The target is a DUF2513 domain-containing protein.

Target sequence: MTIAGYIKQRFSYIGEMSDVGASDFALDFGFNADKEASTEDKKLIGTLIDGFIEKNILHPTSVDESGFSASWSVDSIKTHIKLLLKKYGIDLNEETAAIVGLSVIKDVSDIW

Starting minibinder: SKEEAEKFIEKNYKYVEKEFKKAIKELKENPVSSEERAIIGISHYSKLETFALALLELGNKKLYKKYMKKAKKLLKEFLQ

The two are predicted to dock like this:
Amino acid sequence: MTIAGYIKQRFSYIGEMSDVGASDFALDFGFNADKEASTEDKKLIGTLIDGFIEKNILHPTSVDESGFSASWSVDSIKTHIKLLLKKYGIDLNEETAAIVGLSVIKDVSDIW
Amino acid sequence: SKEEAEKFIEKNYKYVEKEFKKAIKELKENPVSSEERAIIGISHYSKLETFALALLELGNKKLYKKYMKKAKKLLKEFLQ
Repeated sequence: MTIAGYIKQRFSYIGEMSDVGASDFALDFGFNADKEASTEDKKLIGTLIDGFIEKNILHPTSVDESGFSASWSVDSIKTHIKLLLKKYGIDLNEETAAIVGLSVIKDVSDIW
Repeated sequence: SKEEAEKFIEKNYKYVEKEFKKAIKELKENPVSSEERAIIGISHYSKLETFALALLELGNKKLYKKYMKKAKKLLKEFLQ
């Protein structure tokens, strides 16, 4: 399994990541997308992906700089999430989309 | 190994840090809206933060704190 293939697999629980998006993620974090992923590569990549998803997709408002946090609007948070999803070619599944984009604006009745 | 993972993280952190400094310079030359600037800044900061968090997960709280401090300082400079 290539590094890009593993990245795509690790992202699969939040949605479908494109092949191009997985390669772009690999490049951004210093990996060779076409290299065969070693056990050590998978462990490091998994750690990076888990932290990335937590801080950039699931809970983007947890930046500790209170002055900076105070300048984050709901629209800026949504724009940041949308930018990352577009950049890495991620099509969120229904459950994750409800949590991130709609849980911030929320409960706007998208599931009823 | 842990040591090899730490070296990899530090190397790539420093690369992203250099790119963030380059972005600061470019935006001074070609200003954009405050919102667009904030989005660009958060994108670079997110990468630095992700590498620093990996150091914490590897058990290196000292390097985590060092690199988080550097990332936050650079973000504040960017947002001036």

Every structure and binding outcome here is predicted; nothing has been measured.

## Step 1: N12F, K47Y, K72N

Binder N12 grazes target F29 and G30, binder K47 forms a salt bridge with target D28, and binder K72 rests against target E65. What do N12F, K47Y and K72N do together?

The variant is expected to be a weaker binder, so the start remains the working design. The model cannot place the variant reliably; losing the salt bridge is one possible cause.

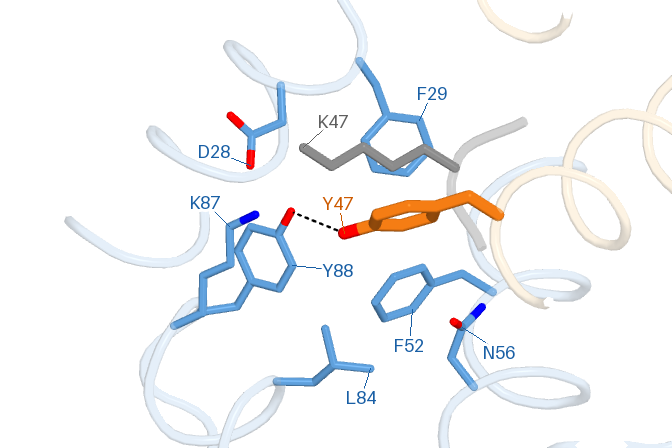
K47Y near target D28 and K87, with the old side chain gray, the new one orange and target residues blue. Only one of the repeated predictions is pictured each time, with dashes for its possible hydrogen bonds; only those that persist from model to model count as bonds in the text.

## Step 2: F8V

In the binder's first helix, F8 lies against target G30, F31 and L44. How does F8V compare?

Binding is less likely, by the model, and the bound arrangement is uncertain. Valine is still hydrophobic, but probably too short to cover this patch.

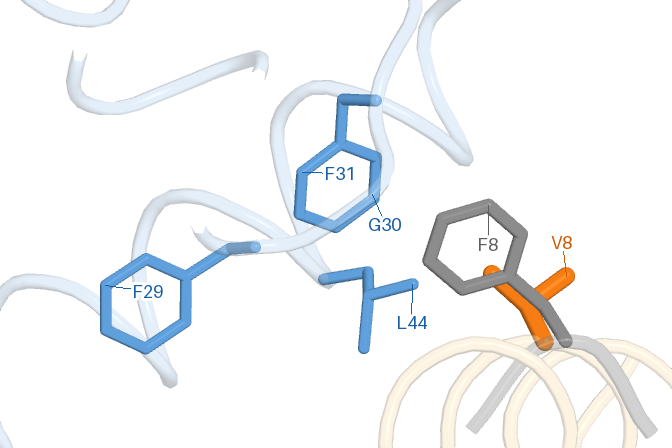
F8V beside target G30, F31 and L44.

## Step 3: N12F, E35S, S46L

Binder S46 hydrogen-bonds to target N56, while binder N12 and E35 make only glancing contacts. What follows from N12F, E35S and S46L?

A much weaker binder is expected, with no dependable placement. Leucine cannot make serine's side-chain hydrogen bond, though any of the changes could be responsible.

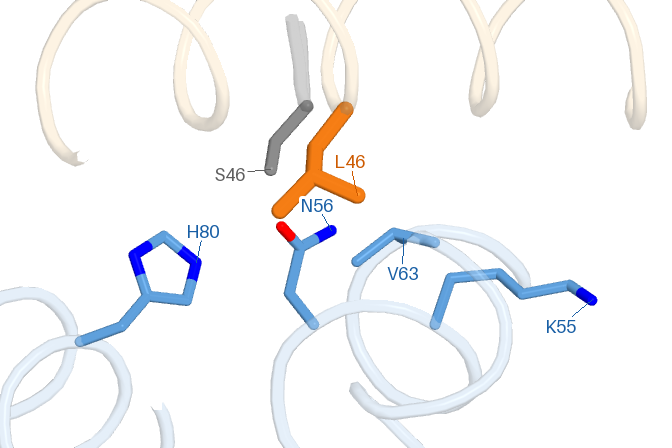
S46L near target K55 and N56.

## Step 4: F8Y, K72N

F8Y adds a hydroxyl to the ring lying on target G30, F31 and L44, and K72N removes the charge beside target E65. How does the pair fare?

It is less likely to bind, by the model, which settles on no clear complex. The hydroxyl may suit the nonpolar patch poorly, but K72N could also contribute.

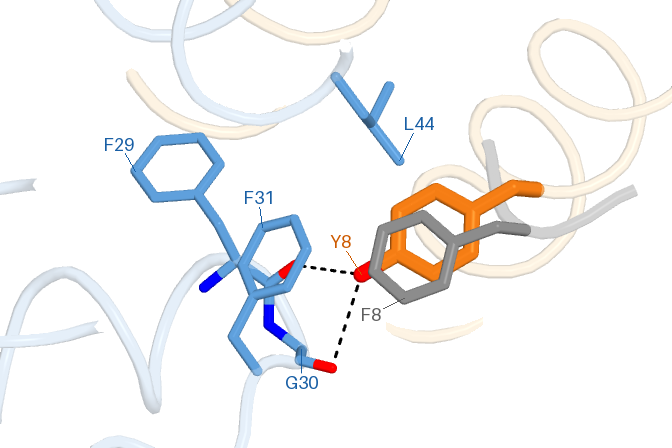
F8Y beside target F29, G30, F31 and L44.

## Step 5: F8Y, L53N

What if F8Y comes instead with L53N, replacing a leucine that leans on target K55?

Again a weaker binder is expected, and its contacts are unresolved. Tyrosine is the shared suspect, although it is never tested alone.

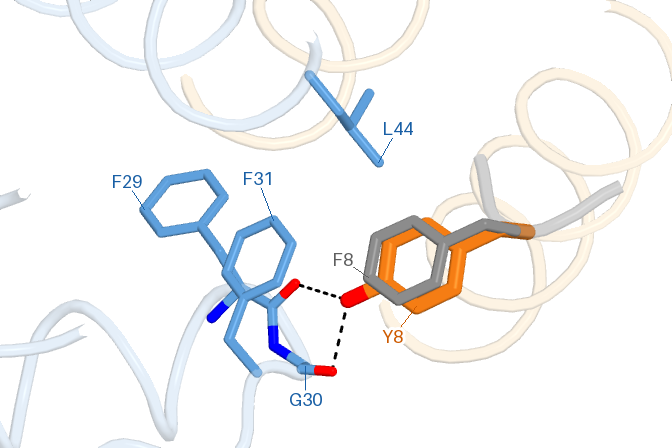
F8Y facing target F31 and L44.

## Step 6: F8's neighbor on the target, F51L

Binder F51, in the second helix, sits against target F29 and L48. What is the effect of F51L?

The model rates binding as less likely and offers no trustworthy arrangement. Leucine presumably fills this hydrophobic spot less completely than the aromatic ring.

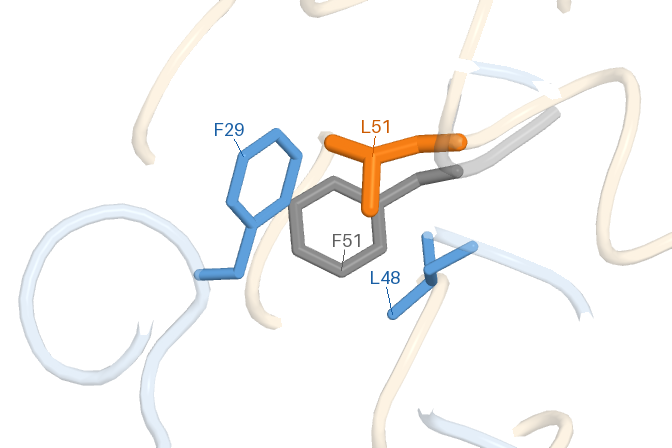
F51L beside target F29 and L48.

## Step 7: Y15R, A38E, L53E

Binder Y15 and A38 have no consistent partner, and binder L53 touches target K55. What happens with Y15R, A38E and L53E?

This variant is expected to be a much stronger binder and becomes the working design. Binder R15 hydrogen-bonds to the backbone of target D28, binder E38 brushes target W72 and S76, and binder E53 lies against target K55, although binder S46 loses its bond to target N56. The new bond and the opposite charges at K55 plausibly help, but their shares cannot be separated here.

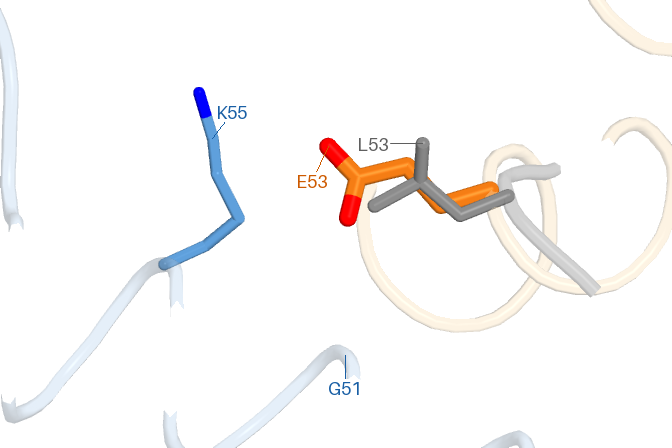
L53E near target G51 and K55.

## Step 8: F8L, I42L, A54Q

Binder F8 covers the patch around target F31, binder I42 meets target W72 and H80, and binder A54 skims target T47 and L48. How do F8L, I42L and A54Q fare?

Binding becomes far less likely, by the model, and no reliable complex emerges. Leucine may have an unsuitable shape at either site, or glutamine may crowd the interface.

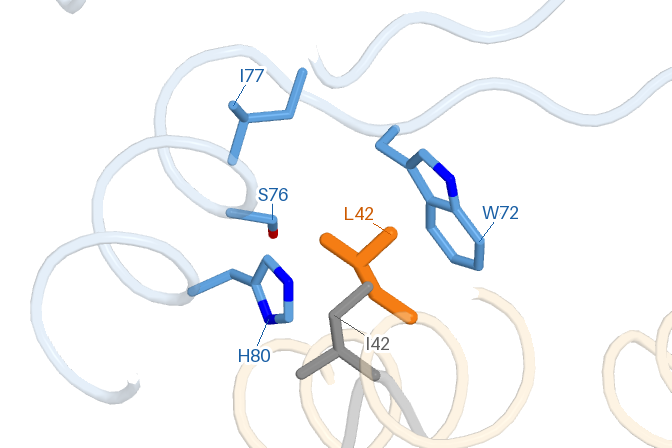
I42L among target W72, S76, I77 and H80.

## Step 9: R15W

Binder R15 reaches from the first helix to the backbone of target D28. What does R15W do?

Tryptophan is expected to give a much weaker binder. It only grazes target L27 and D28, and binder K47 stops packing against D28, though binder S46 regains its bond to target N56. This single change suggests that arginine's backbone hydrogen bond is important.

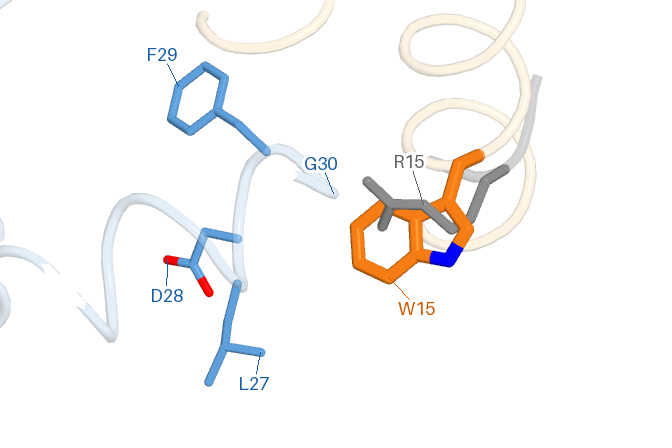
R15W near target L27 and D28.

## Step 10: N12A, T50F, A54V

Binder T50 nestles among target F29, L48 and F52, whereas binder N12 and A54 touch the target lightly. What comes of N12A, T50F and A54V?

By the model, this design is far less likely to bind, and its position is uncertain. Added bulk at binder positions 50 and 54 may keep the surfaces apart.

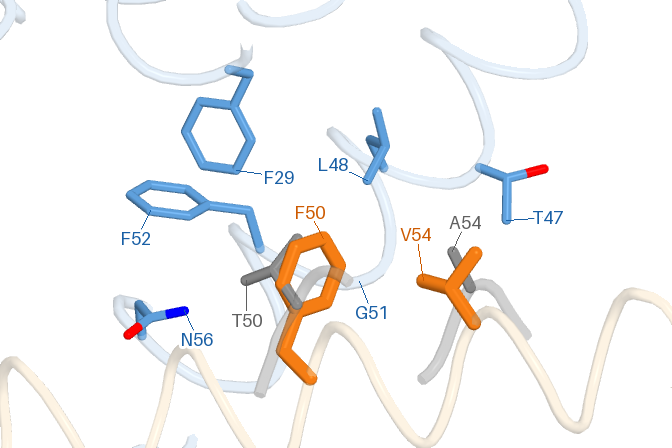
T50F and A54V near target F29, T47, L48 and F52.

## Step 11: I9A, N12M, E38Q

Binder I9 contacts target L44, while binder N12 and E38 make marginal contacts. How do I9A, N12M and E38Q compare?

The expectation is a much weaker binder, without a credible placement. Trimming a hydrophobic contact and neutralizing the glutamate are both possible causes.

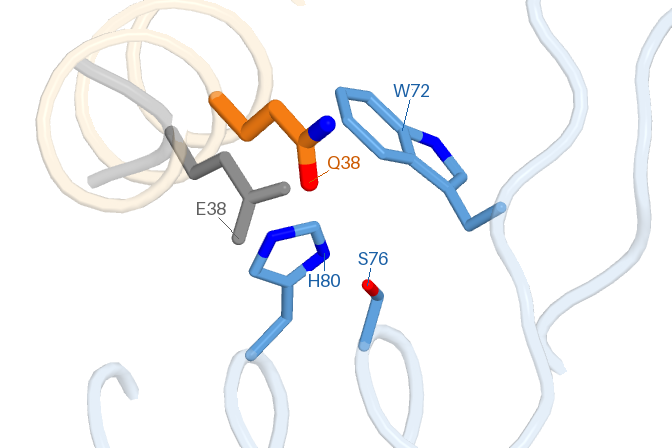
E38Q near target W72, S76 and H80, with the variant overlaid on the earlier design's pose.

## Step 12: F8L, I39M

Binder F8 spans target G30, F31 and L44, and binder I39 now touches target L83. What about F8L with I39M?

The pair is much less likely to bind, by the model. Methionine keeps the contact with target L83, but leucine retains only target F31. A new contact between binder L79 and target F68 does not compensate. Reduced coverage at position 8 seems the likelier cause, as with F8V.

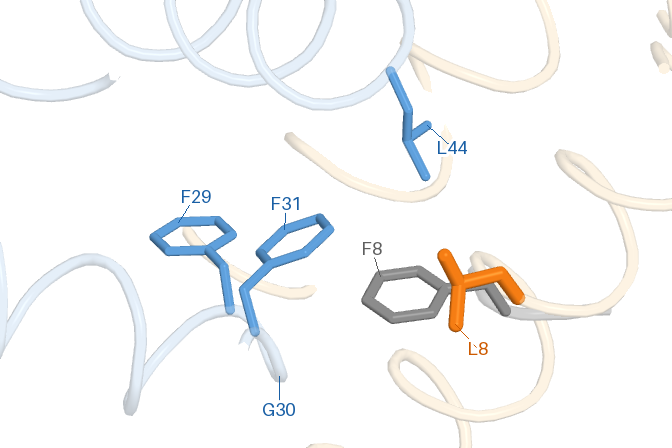
F8L beside target G30, F31 and L44.

## Step 13: S43E, K76D

Binder S43 just reaches target K87, and binder K76, in the third helix, has no regular partner. What do S43E and K76D bring?

A stronger binder is expected, and both changes join the working design. The contacts are essentially unchanged and do not explain why. A longer-range attraction between binder E43 and target K87 is one possibility.

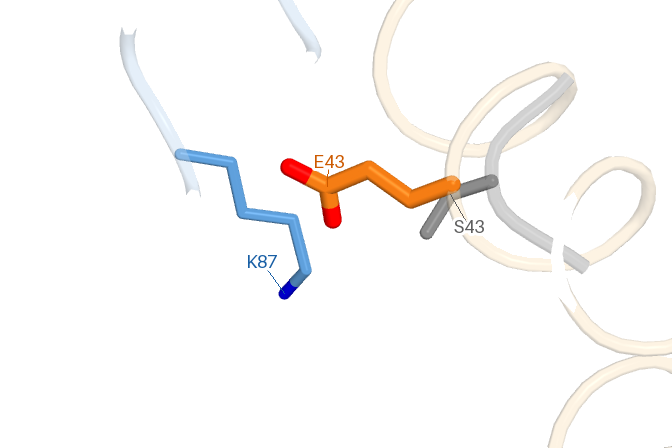
S43E near target K87.

## Step 14: S46E

Binder S46 now only brushes target N56. How does S46E fare?

The model makes it less likely to bind. Glutamate presses against target N56, while binder L75 loses contact with target W72. A longer, charged side chain may shift the binder, so closer local contact need not help.

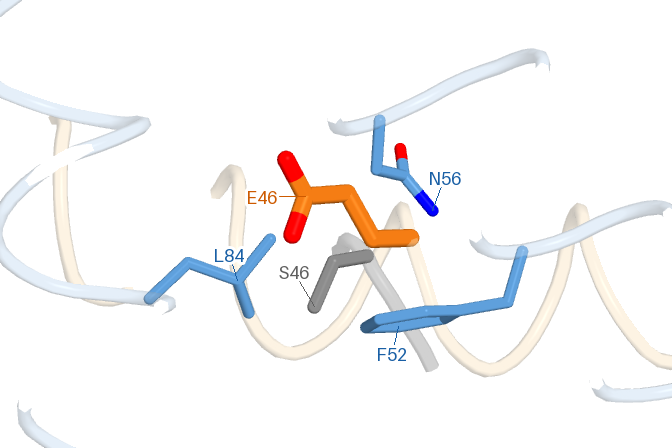
S46E near target F52, N56 and L84.

## Step 15: T50I

Binder T50 holds a hydroxyl among target F29, L48 and F52. What is the effect of T50I?

It is expected to make a stronger binder and enters the working design. Isoleucine keeps those partners and adds target G51. Binder E43 gains a hydrogen bond to target H80 and binder E49 meets target K55, while binder K72 stops packing against target S66. Branched like threonine but nonpolar, isoleucine probably suits this hydrophobic pocket without phenylalanine's bulk.

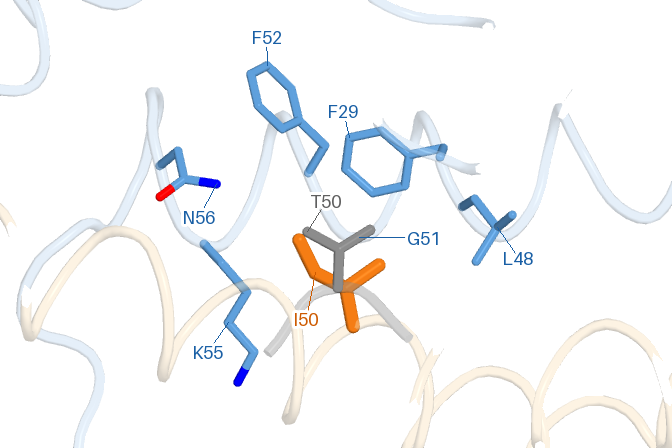
T50I among target F29, L48, G51 and F52.

## Step 16: F8W, E38K

Binder F8 still covers the patch around target F31, and binder E38 now hydrogen-bonds to target S73 and S76. What happens with F8W and E38K?

Binding is far less likely, by the model. Tryptophan adds contacts with target F29 and L48, but lysine merely grazes target S71 and W72. Binder E35 and I42 also lose contacts. The broken hydrogen bonds may dominate, though tryptophan could itself be too large.

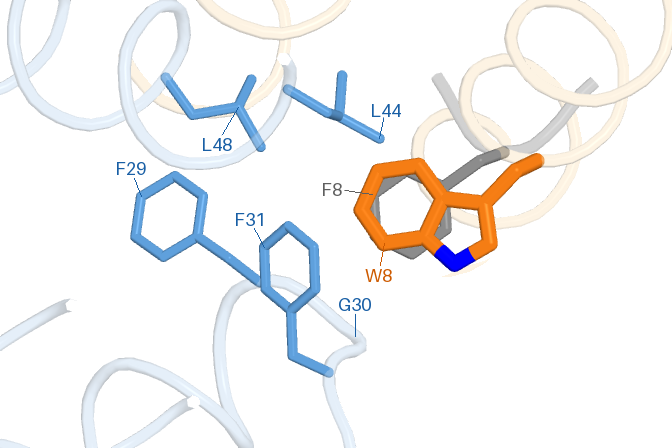
F8W among target F29, F31, L44 and L48.

## Step 17: E38R, I42V, E49S

Binder E38 bonds to those target serines, binder I42 sits among target W72, S76, I77 and H80, and binder E49 forms a salt bridge with target K55. How do E38R, I42V and E49S compare?

Together they are expected to yield a much weaker binder. Arginine moves onto target F68, valine trades target S76 and I77 for V63 and F68, and serine hardly reaches target K55. Lost hydrogen bonds and the lost salt bridge probably share the blame.

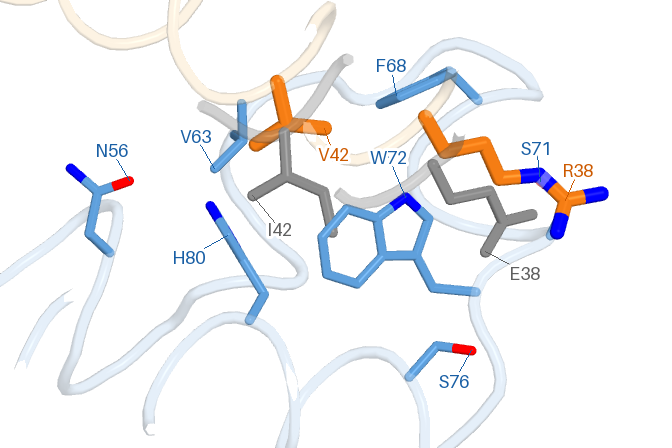
I42V and E38R near target V63, F68, W72 and H80.

## Step 18: E43V, I50H, K72H

Binder E43 and K72 hydrogen-bond to target H80 and S66, respectively, and binder I50 fills the hydrophobic pocket. What follows from E43V, I50H and K72H?

The variant is far less likely to bind, by the model. Both bonds disappear, and binder H72 lies on target F68. Binder H50 keeps its pocket contacts and bonds to the backbone of target L48 and F52, but burying a polar ring may cost more than those bonds return.

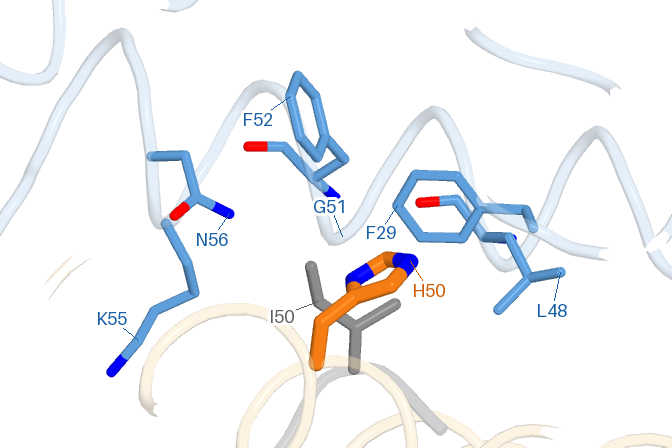
I50H among target F29, L48, G51 and F52.

## What the predictions favor

The best design comes from step 15. It carries Y15R, A38E, S43E, T50I, L53E and K76D, and is expected to be a much stronger binder than the start.

Final sequence: SKEEAEKFIEKNYKRVEKEFKKAIKELKENPVSSEEREIIGIEHYSKLEIFAEALLELGNKKLYKKYMKKAKKLLDEFLQ

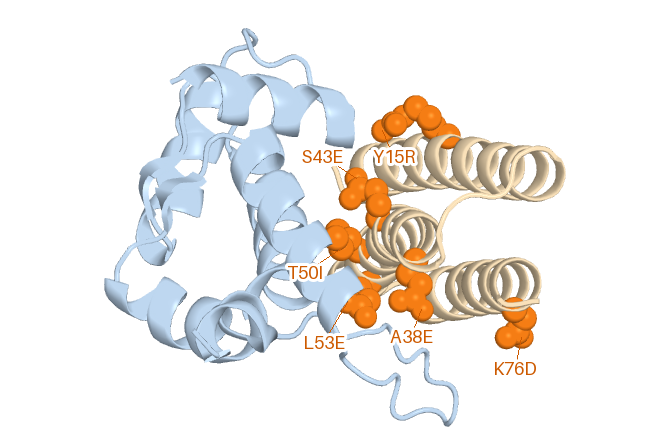
The final complex, with the target pale blue, the binder pale orange and side chains that differ from the start as orange spheres.

The predictions favor a closely fitted hydrophobic center: binder F8 and I9 by target L44, and binder I50 and F51 against target F29 and L48. Binder I39 and I42 cover a second patch around target H80.

Around these, they favor matched polar groups: binder R15 for the backbone of target D28, binder E38 for target S73 and S76, binder E43 for target H80, a small serine at binder position 46 for target N56, and binder E49 and E53 for target K55.

Single changes argue against shrinking binder F8 or F51, replacing R15 with tryptophan, or putting glutamate at 46. Combined changes caution, less firmly, against other rings at 8, positive charge at 38, and bulky or polar rings at 50.